# Single substitutions in a minibinder designed against FliS

The starting design is an 83-residue helical minibinder, and it has no well-defined place on its target: the modelling cannot settle how the two proteins fit together. That target is FliS, a flagellar secretion chaperone from a Gammaproteobacteria bacterium. Every structure and effect described here is a prediction, and none rests on a binding measurement.

Target sequence: MTNVALKAVNQYQSADNSSIAYADPHELILRLMNGAMERIAQARGAIERNETAQKGEFIGKAISIIGGLEGCLDHSQQGELSGNLSDLYQYMIIALTEANMSDDIARLNEISDLLLTIKSAWEQIPDSAKETGA

Starting binder sequence: SSKLAELEERYERIHSAGMANPGGPEGQTALRELIDLLKEARELRREEEDDDEDDEDEEEYRRLIRGIPSLIAFLIARLASLA

A model of the two together, with the target as the first chain:
Amino acid sequence: MTNVALKAVNQYQSADNSSIAYADPHELILRLMNGAMERIAQARGAIERNETAQKGEFIGKAISIIGGLEGCLDHSQQGELSGNLSDLYQYMIIALTEANMSDDIARLNEISDLLLTIKSAWEQIPDSAKETGA
Amino acid sequence: SSKLAELEERYERIHSAGMANPGGPEGQTALRELIDLLKEARELRREEEDDDEDDEDEEEYRRLIRGIPSLIAFLIARLASLA
Repeated sequence: MTNVALKAVNQYQSADNSSIAYADPHELILRLMNGAMERIAQARGAIERNETAQKGEFIGKAISIIGGLEGCLDHSQQGELSGNLSDLYQYMIIALTEANMSDDIARLNEISDLLLTIKSAWEQIPDSAKETGA
Repeated sequence: SSKLAELEERYERIHSAGMANPGGPEGQTALRELIDLLKEARELRREEEDDDEDDEDEEEYRRLIRGIPSLIAFLIARLASLA
């Protein structure tokens, strides 16, 4: 687990107060994806309530979690897929930053749906293929 | 709408090429190109937000913007299963 992934785990843990440090890397990645989606949902609620400081906090946490997902990628093992996933995560971070500046709920929904779609792809990986952890 | 038609044509070419071997090099190339296409489709929406659109153009745009992530997810699943 890289330093970036550890930071993302800490962001998740401070919100949920659950420790997942022992979880296998595949399970950790699924939980990070769920955590990012939850933070985006909280940001949508904060926008609807005109709570600008909370919105910024929730989007910032979502960005940190996605940065942790990017940090979990193991480019040393075969970089083409990892490189493409890194580019996709960077797109999400930029899109969240833009949505934060413009209170763009539709943009937030788009990123949450993309995360859910990627999570579903990740869940289809066989139990013997735990490639993204150590 | 000719810009939208161009993006849809690119999507179909990427889809066809990627489906030839979704878990191999064709799938990797398709994934990279889909990410680029997603960025361009997003940019098109911002530039044309005040354009005079009809229902067919809006529905075509929505199909494209939803289809790109779905194909991305499919390719990720196939490529990750083979990695």

Each candidate carries one change to the binder and is compared with the parent sequence, meaning the best design up to that point.

## A77L

A77L performs on a par with the parent sequence in silico. Leucine adds nonpolar bulk to the binder's third helix, but the binding mode is uncertain with either residue, so no contacts can be assigned. Alanine stays.

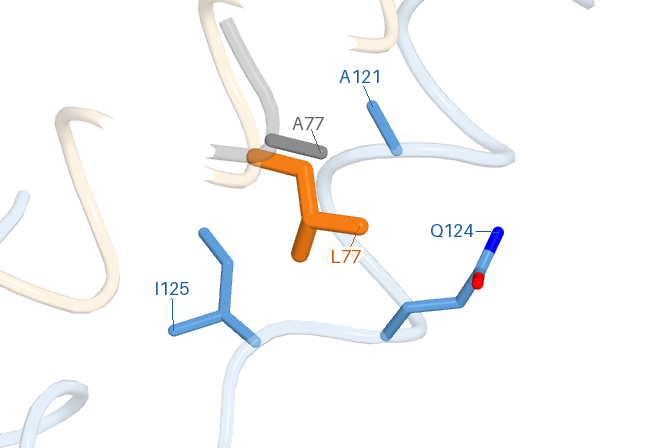
The A77L change near target A121, Q124 and I125, with the old side chain in gray, the new one in orange and target residues in blue. Here and below, any dashes link polar atoms that lie close in one sampled model; some don't hold up in repeat predictions, and the text doesn't count them.

## A73V

A73V underperforms in silico and is dropped. Valine branches close to the backbone and generally suits a helix, here the binder's third, less well than alanine. With neither version reliably placed, contacts cannot explain the result.

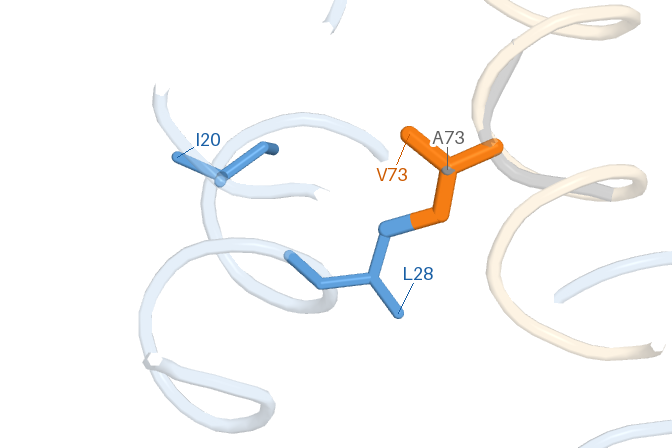
A73V near target I20 and L28, with the old binder superimposed on the new pose.

## R42K

The R42K candidate is predicted to destabilize the complex. Lysine preserves the positive charge on the binder's second helix but offers fewer hydrogen-bond donors than arginine. The docking remains too uncertain to say whether that matters, and arginine is retained.

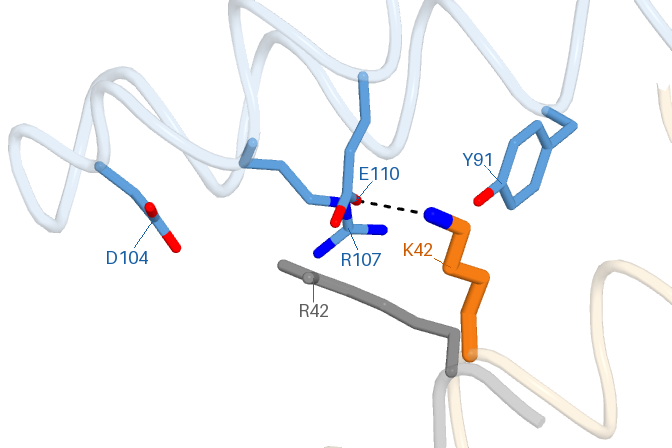
R42K alongside target Y91, D104, R107 and E110.

## I72Q

With I72Q, the binder underperforms the parent sequence in silico. A polar amide replaces a hydrocarbon side chain on the third helix. The position may prefer nonpolar chemistry, although no trustworthy interface is available to support this inference. The change is discarded.

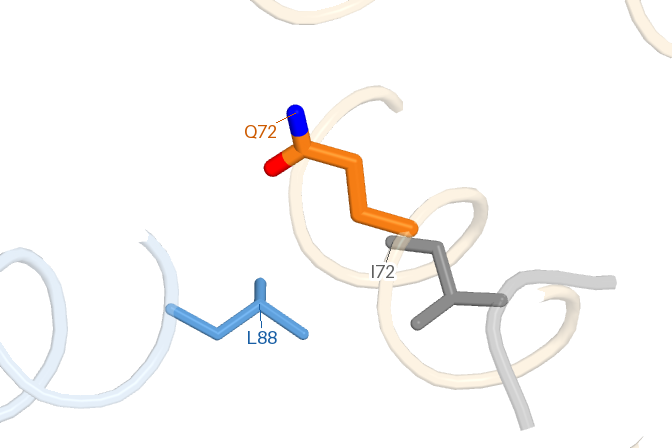
I72Q and target L88.

## I35A

I35A is predicted to be destabilizing and is not adopted. It removes most of a hydrophobic side chain from the binder's second helix. Both versions lack a settled orientation, so any lost packing could lie within the binder or against the target.

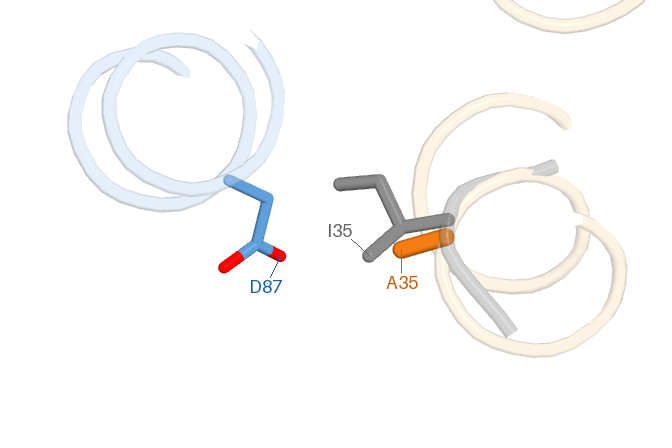
I35A near target D87, with the old binder overlaid on the new pose.

## L79I

L79I makes no appreciable difference in silico. The exchange preserves size and hydrophobicity on the binder's third helix, moving only the branch point of the side chain. The binding mode is still unresolved, and leucine remains.

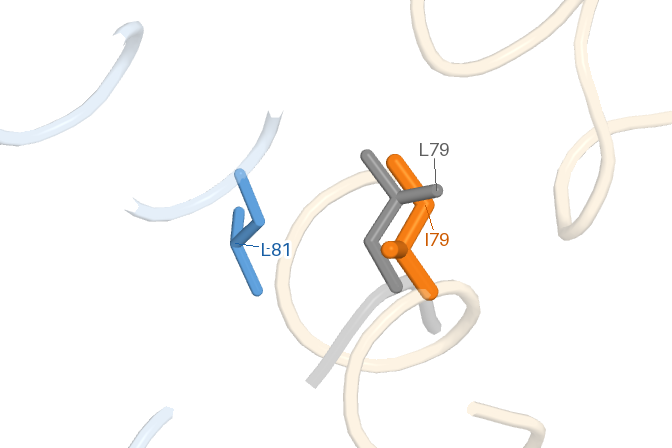
L79I and target L81.

## R32V

Making the R32V change is predicted to destabilize the complex. The binder's second helix loses a long, charged side chain and gains a short, branched one. There are no dependable contacts to account for the outcome, and the starting design remains the parent sequence.

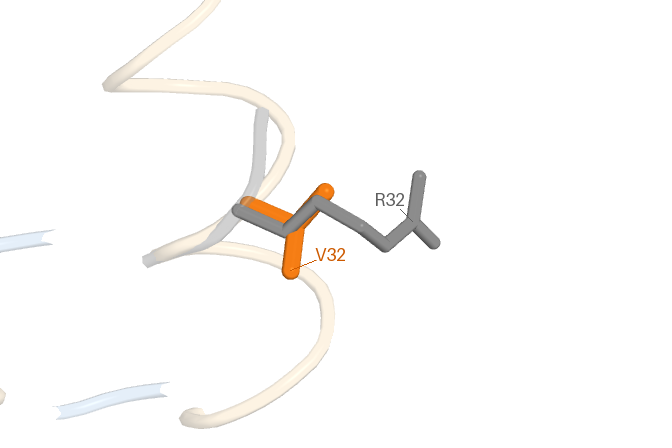
R32V, with the old binder superimposed on the new pose and no target residue near enough to draw.

## P69R

P69R outperforms the parent sequence in silico by a wide margin. The proline version has no reliable placement, whereas the arginine, on the binder's third helix, rests against target D113 and forms a salt bridge with it.

The charge pair plausibly helps to fix the binder's orientation. Removing proline, which lacks a backbone amide hydrogen and can distort a helix, may also contribute, and this candidate cannot separate the two effects. P69R is carried forward.

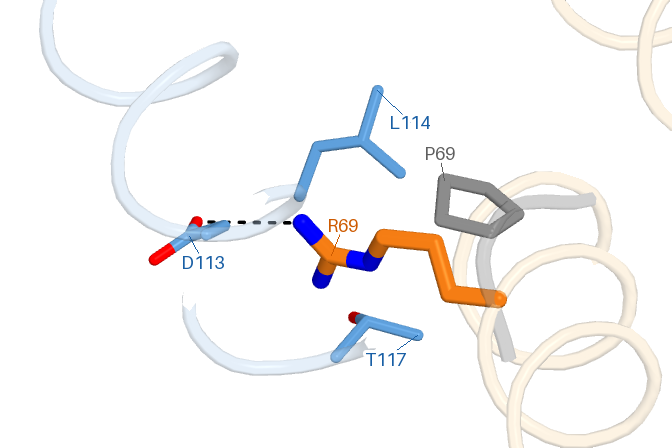
P69R with target D113, L114 and T117.

## S81W

S81W underperforms the new parent sequence in silico. Serine, near the end of the binder's third helix, lies against target P126. Tryptophan keeps that contact and also reaches target I125 and A129. The contacts alone do not explain the loss, but they show that touching more of the target need not improve a design. Serine is kept.

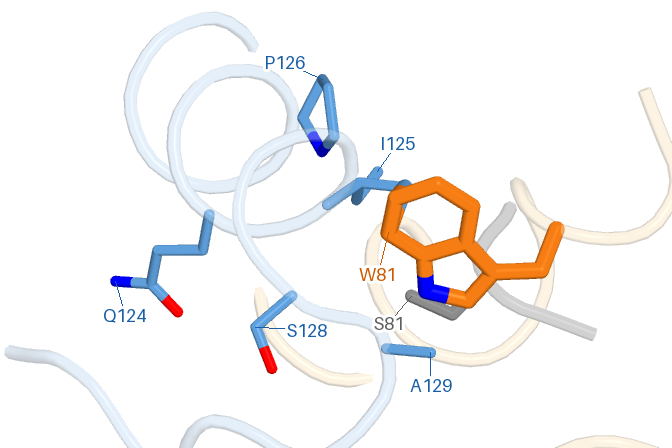
S81W beside target Q124, I125, P126, S128 and A129.

## Q28K

Q28K is predicted to destabilize the complex severely. The glutamine, on the binder's second helix, sits against target E80 and hydrogen-bonds to the backbone of target L81. With lysine, the binder no longer has a dependable placement.

A positive charge might seem a good match for E80, but the result suggests that the amide's specific bond to the backbone is worth more. The parent sequence stands.

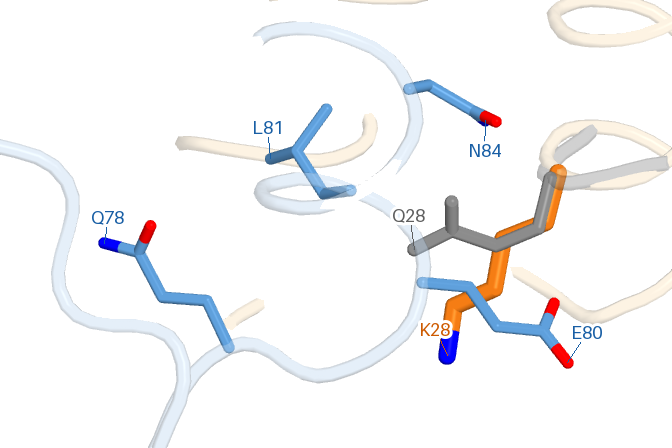
Q28K among target Q78, E80, L81 and N84.

## I72M

The I72M change is predicted to stabilize the complex. Isoleucine only grazes target L88, while methionine settles against it, and binder R69 gains a hydrogen bond to target T117.

Methionine is longer, unbranched and flexible, which probably lets it reach the leucine more easily. Glutamine offers similar reach but underperformed in the starting design, consistent with a need for nonpolar character as well as length. I72M joins P69R in the parent sequence.

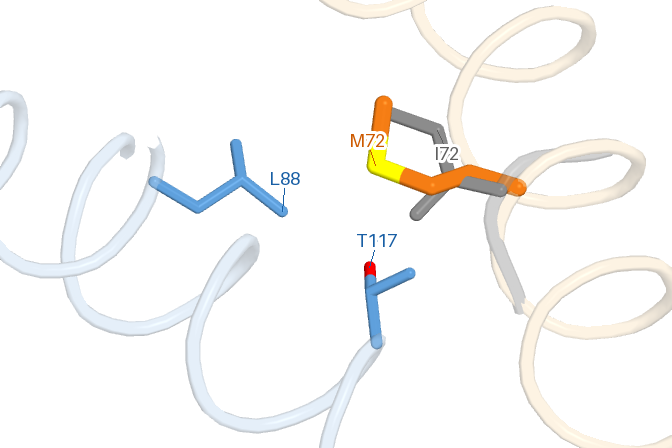
I72M with target L88 and T117.

## A83Q

A83Q leaves predicted stability essentially unchanged. The binder's last residue lies beyond the third helix, where alanine brushes target Q77. Glutamine instead leans on target Q78, and binder M72 picks up contact with target T117. A probably mobile chain end seems to gain little from meeting polar neighbours, and the change is not kept.

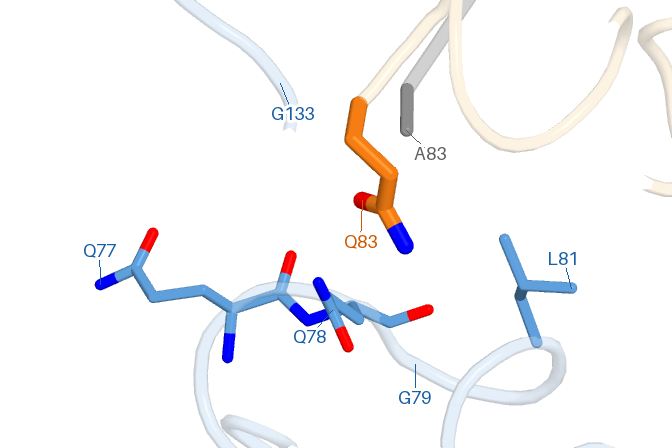
A83Q near target Q77, Q78, G79, L81 and G133.

## Q28E

Q28E underperforms badly in silico. Glutamate still touches target E80 and hydrogen-bonds to its backbone, while its own backbone bonds to target N84, which binder R32 also now contacts. However, the glutamine's bond to the backbone of target L81 is gone, and the new negative charge sits close to that of E80.

Repulsion probably contributes, but lysine also fares poorly here. The simplest inference covering both is that the site needs a neutral amide, able to donate and accept hydrogen bonds. Glutamine stays.

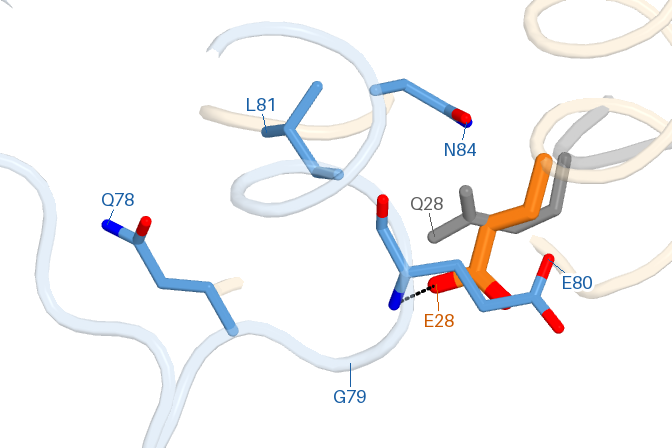
Q28E among target Q78, G79, E80, L81 and N84.

## R42Y

In silico, R42Y outperforms the parent sequence. The arginine contacts target Y91 and E110 and forms a salt bridge with the latter. Tyrosine keeps the contact with E110 but gives up Y91 and the charge pair, while binder R46, one helical turn along, forms its own salt bridge with E110.

The gain may come from this division of labour, with the ring supplying a broad surface and its neighbour supplying the charge. Lysine's earlier showing, though in a design without a settled orientation, also suggests that charge alone is not what position 42 needs. R42Y is carried forward.

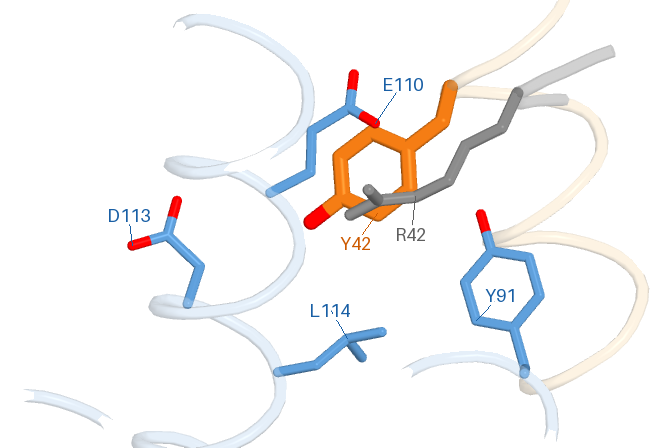
R42Y with target Y91, E110, D113 and L114.

## I76V

A large destabilization is predicted for I76V. The isoleucine, on the binder's third helix, nestles against target L81, L85 and A121. Valine, shorter by just a methylene group, no longer reaches L85, and binder I35 and M72 both lose contact with target L88.

These wider losses suggest that isoleucine helps seat both helices against the hydrophobic patch, so a small deletion disturbs the whole fit. The change is rejected.

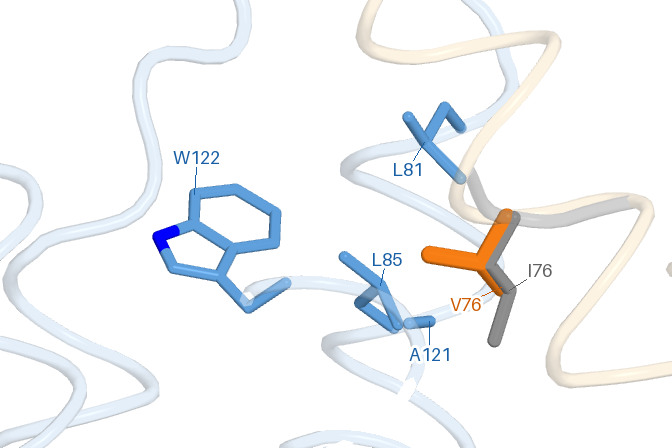
I76V against target L81, L85, A121 and W122.

## I65L

I65L is predicted to be roughly neutral. Neither residue at this position on the binder's third helix makes a lasting contact with the target. Elsewhere, binder Y42 gains contact with target Y91 and a hydrogen bond to the backbone of target E110, and binder M72 shifts from target L88 to T117. Binder R69 loses its hydrogen bonds to target T117 and the D113 backbone. The gains and losses appear to offset each other, and isoleucine is retained.

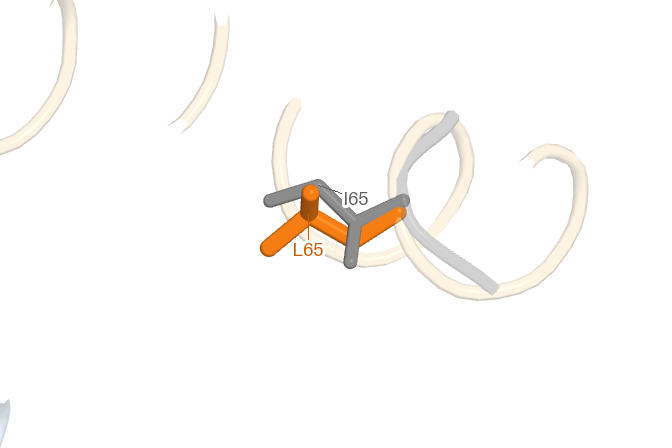
I65L, with no target residue close enough to be drawn.

## The final design: R42Y/P69R/I72M

The best design overall is R42Y/P69R/I72M. It far outperforms the starting design in silico and has a confidently predicted interface, formed by its second and third helices.

Final binder sequence: SSKLAELEERYERIHSAGMANPGGPEGQTALRELIDLLKEAYELRREEEDDDEDDEDEEEYRRLIRGIRSLMAFLIARLASLA

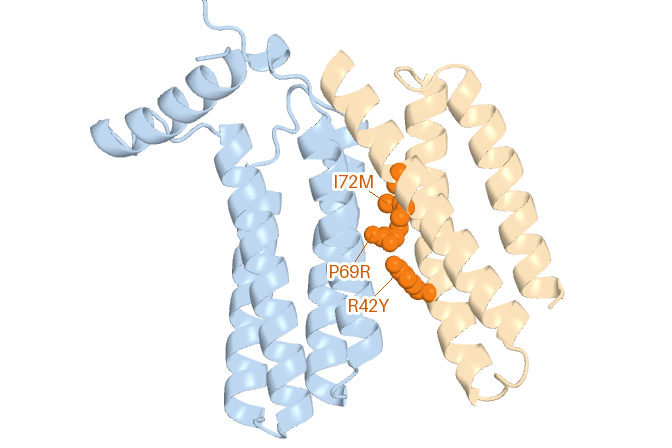
The final complex, with the target in pale blue, the binder in pale orange and the side chains that differ from the start as orange spheres.

## What FliS asks of a binder

The predictions favor a closely fitted hydrophobic centre over target L81, L85, L88, L114 and A121. Binder position 76 needs the reach of isoleucine, and position 72 does best with a long, flexible, nonpolar side chain. Binder I35, L38 and L79 complete this patch, while binder A73, A77 and A80 lie along target A121, Q124 and I125.

Around that centre, the predictions favor specific polar partners. A neutral amide at binder position 28 bonds to the backbone of target L81. Arginine at 69, the source of the largest gain, engages target D113 and T117. Tyrosine at 42 rests on target E110 while binder R46 pairs with its charge, despite lying near the like-charged target R107. Binder R32 and K39 form salt bridges with target D87, although neither is varied in a well-placed design.

The predictions argue against proline at binder position 69, either charge at 28, a shorter side chain at 76 and tryptophan at 81. More tentatively, since the evidence comes from uncertain placements, they disfavor valine at 32 or 73, alanine at 35, lysine at 42 and glutamine at 72. Extra contact at the rim brings no predicted benefit in these candidates; what the models reward is matching each side chain's length, polarity and charge to the surface it faces.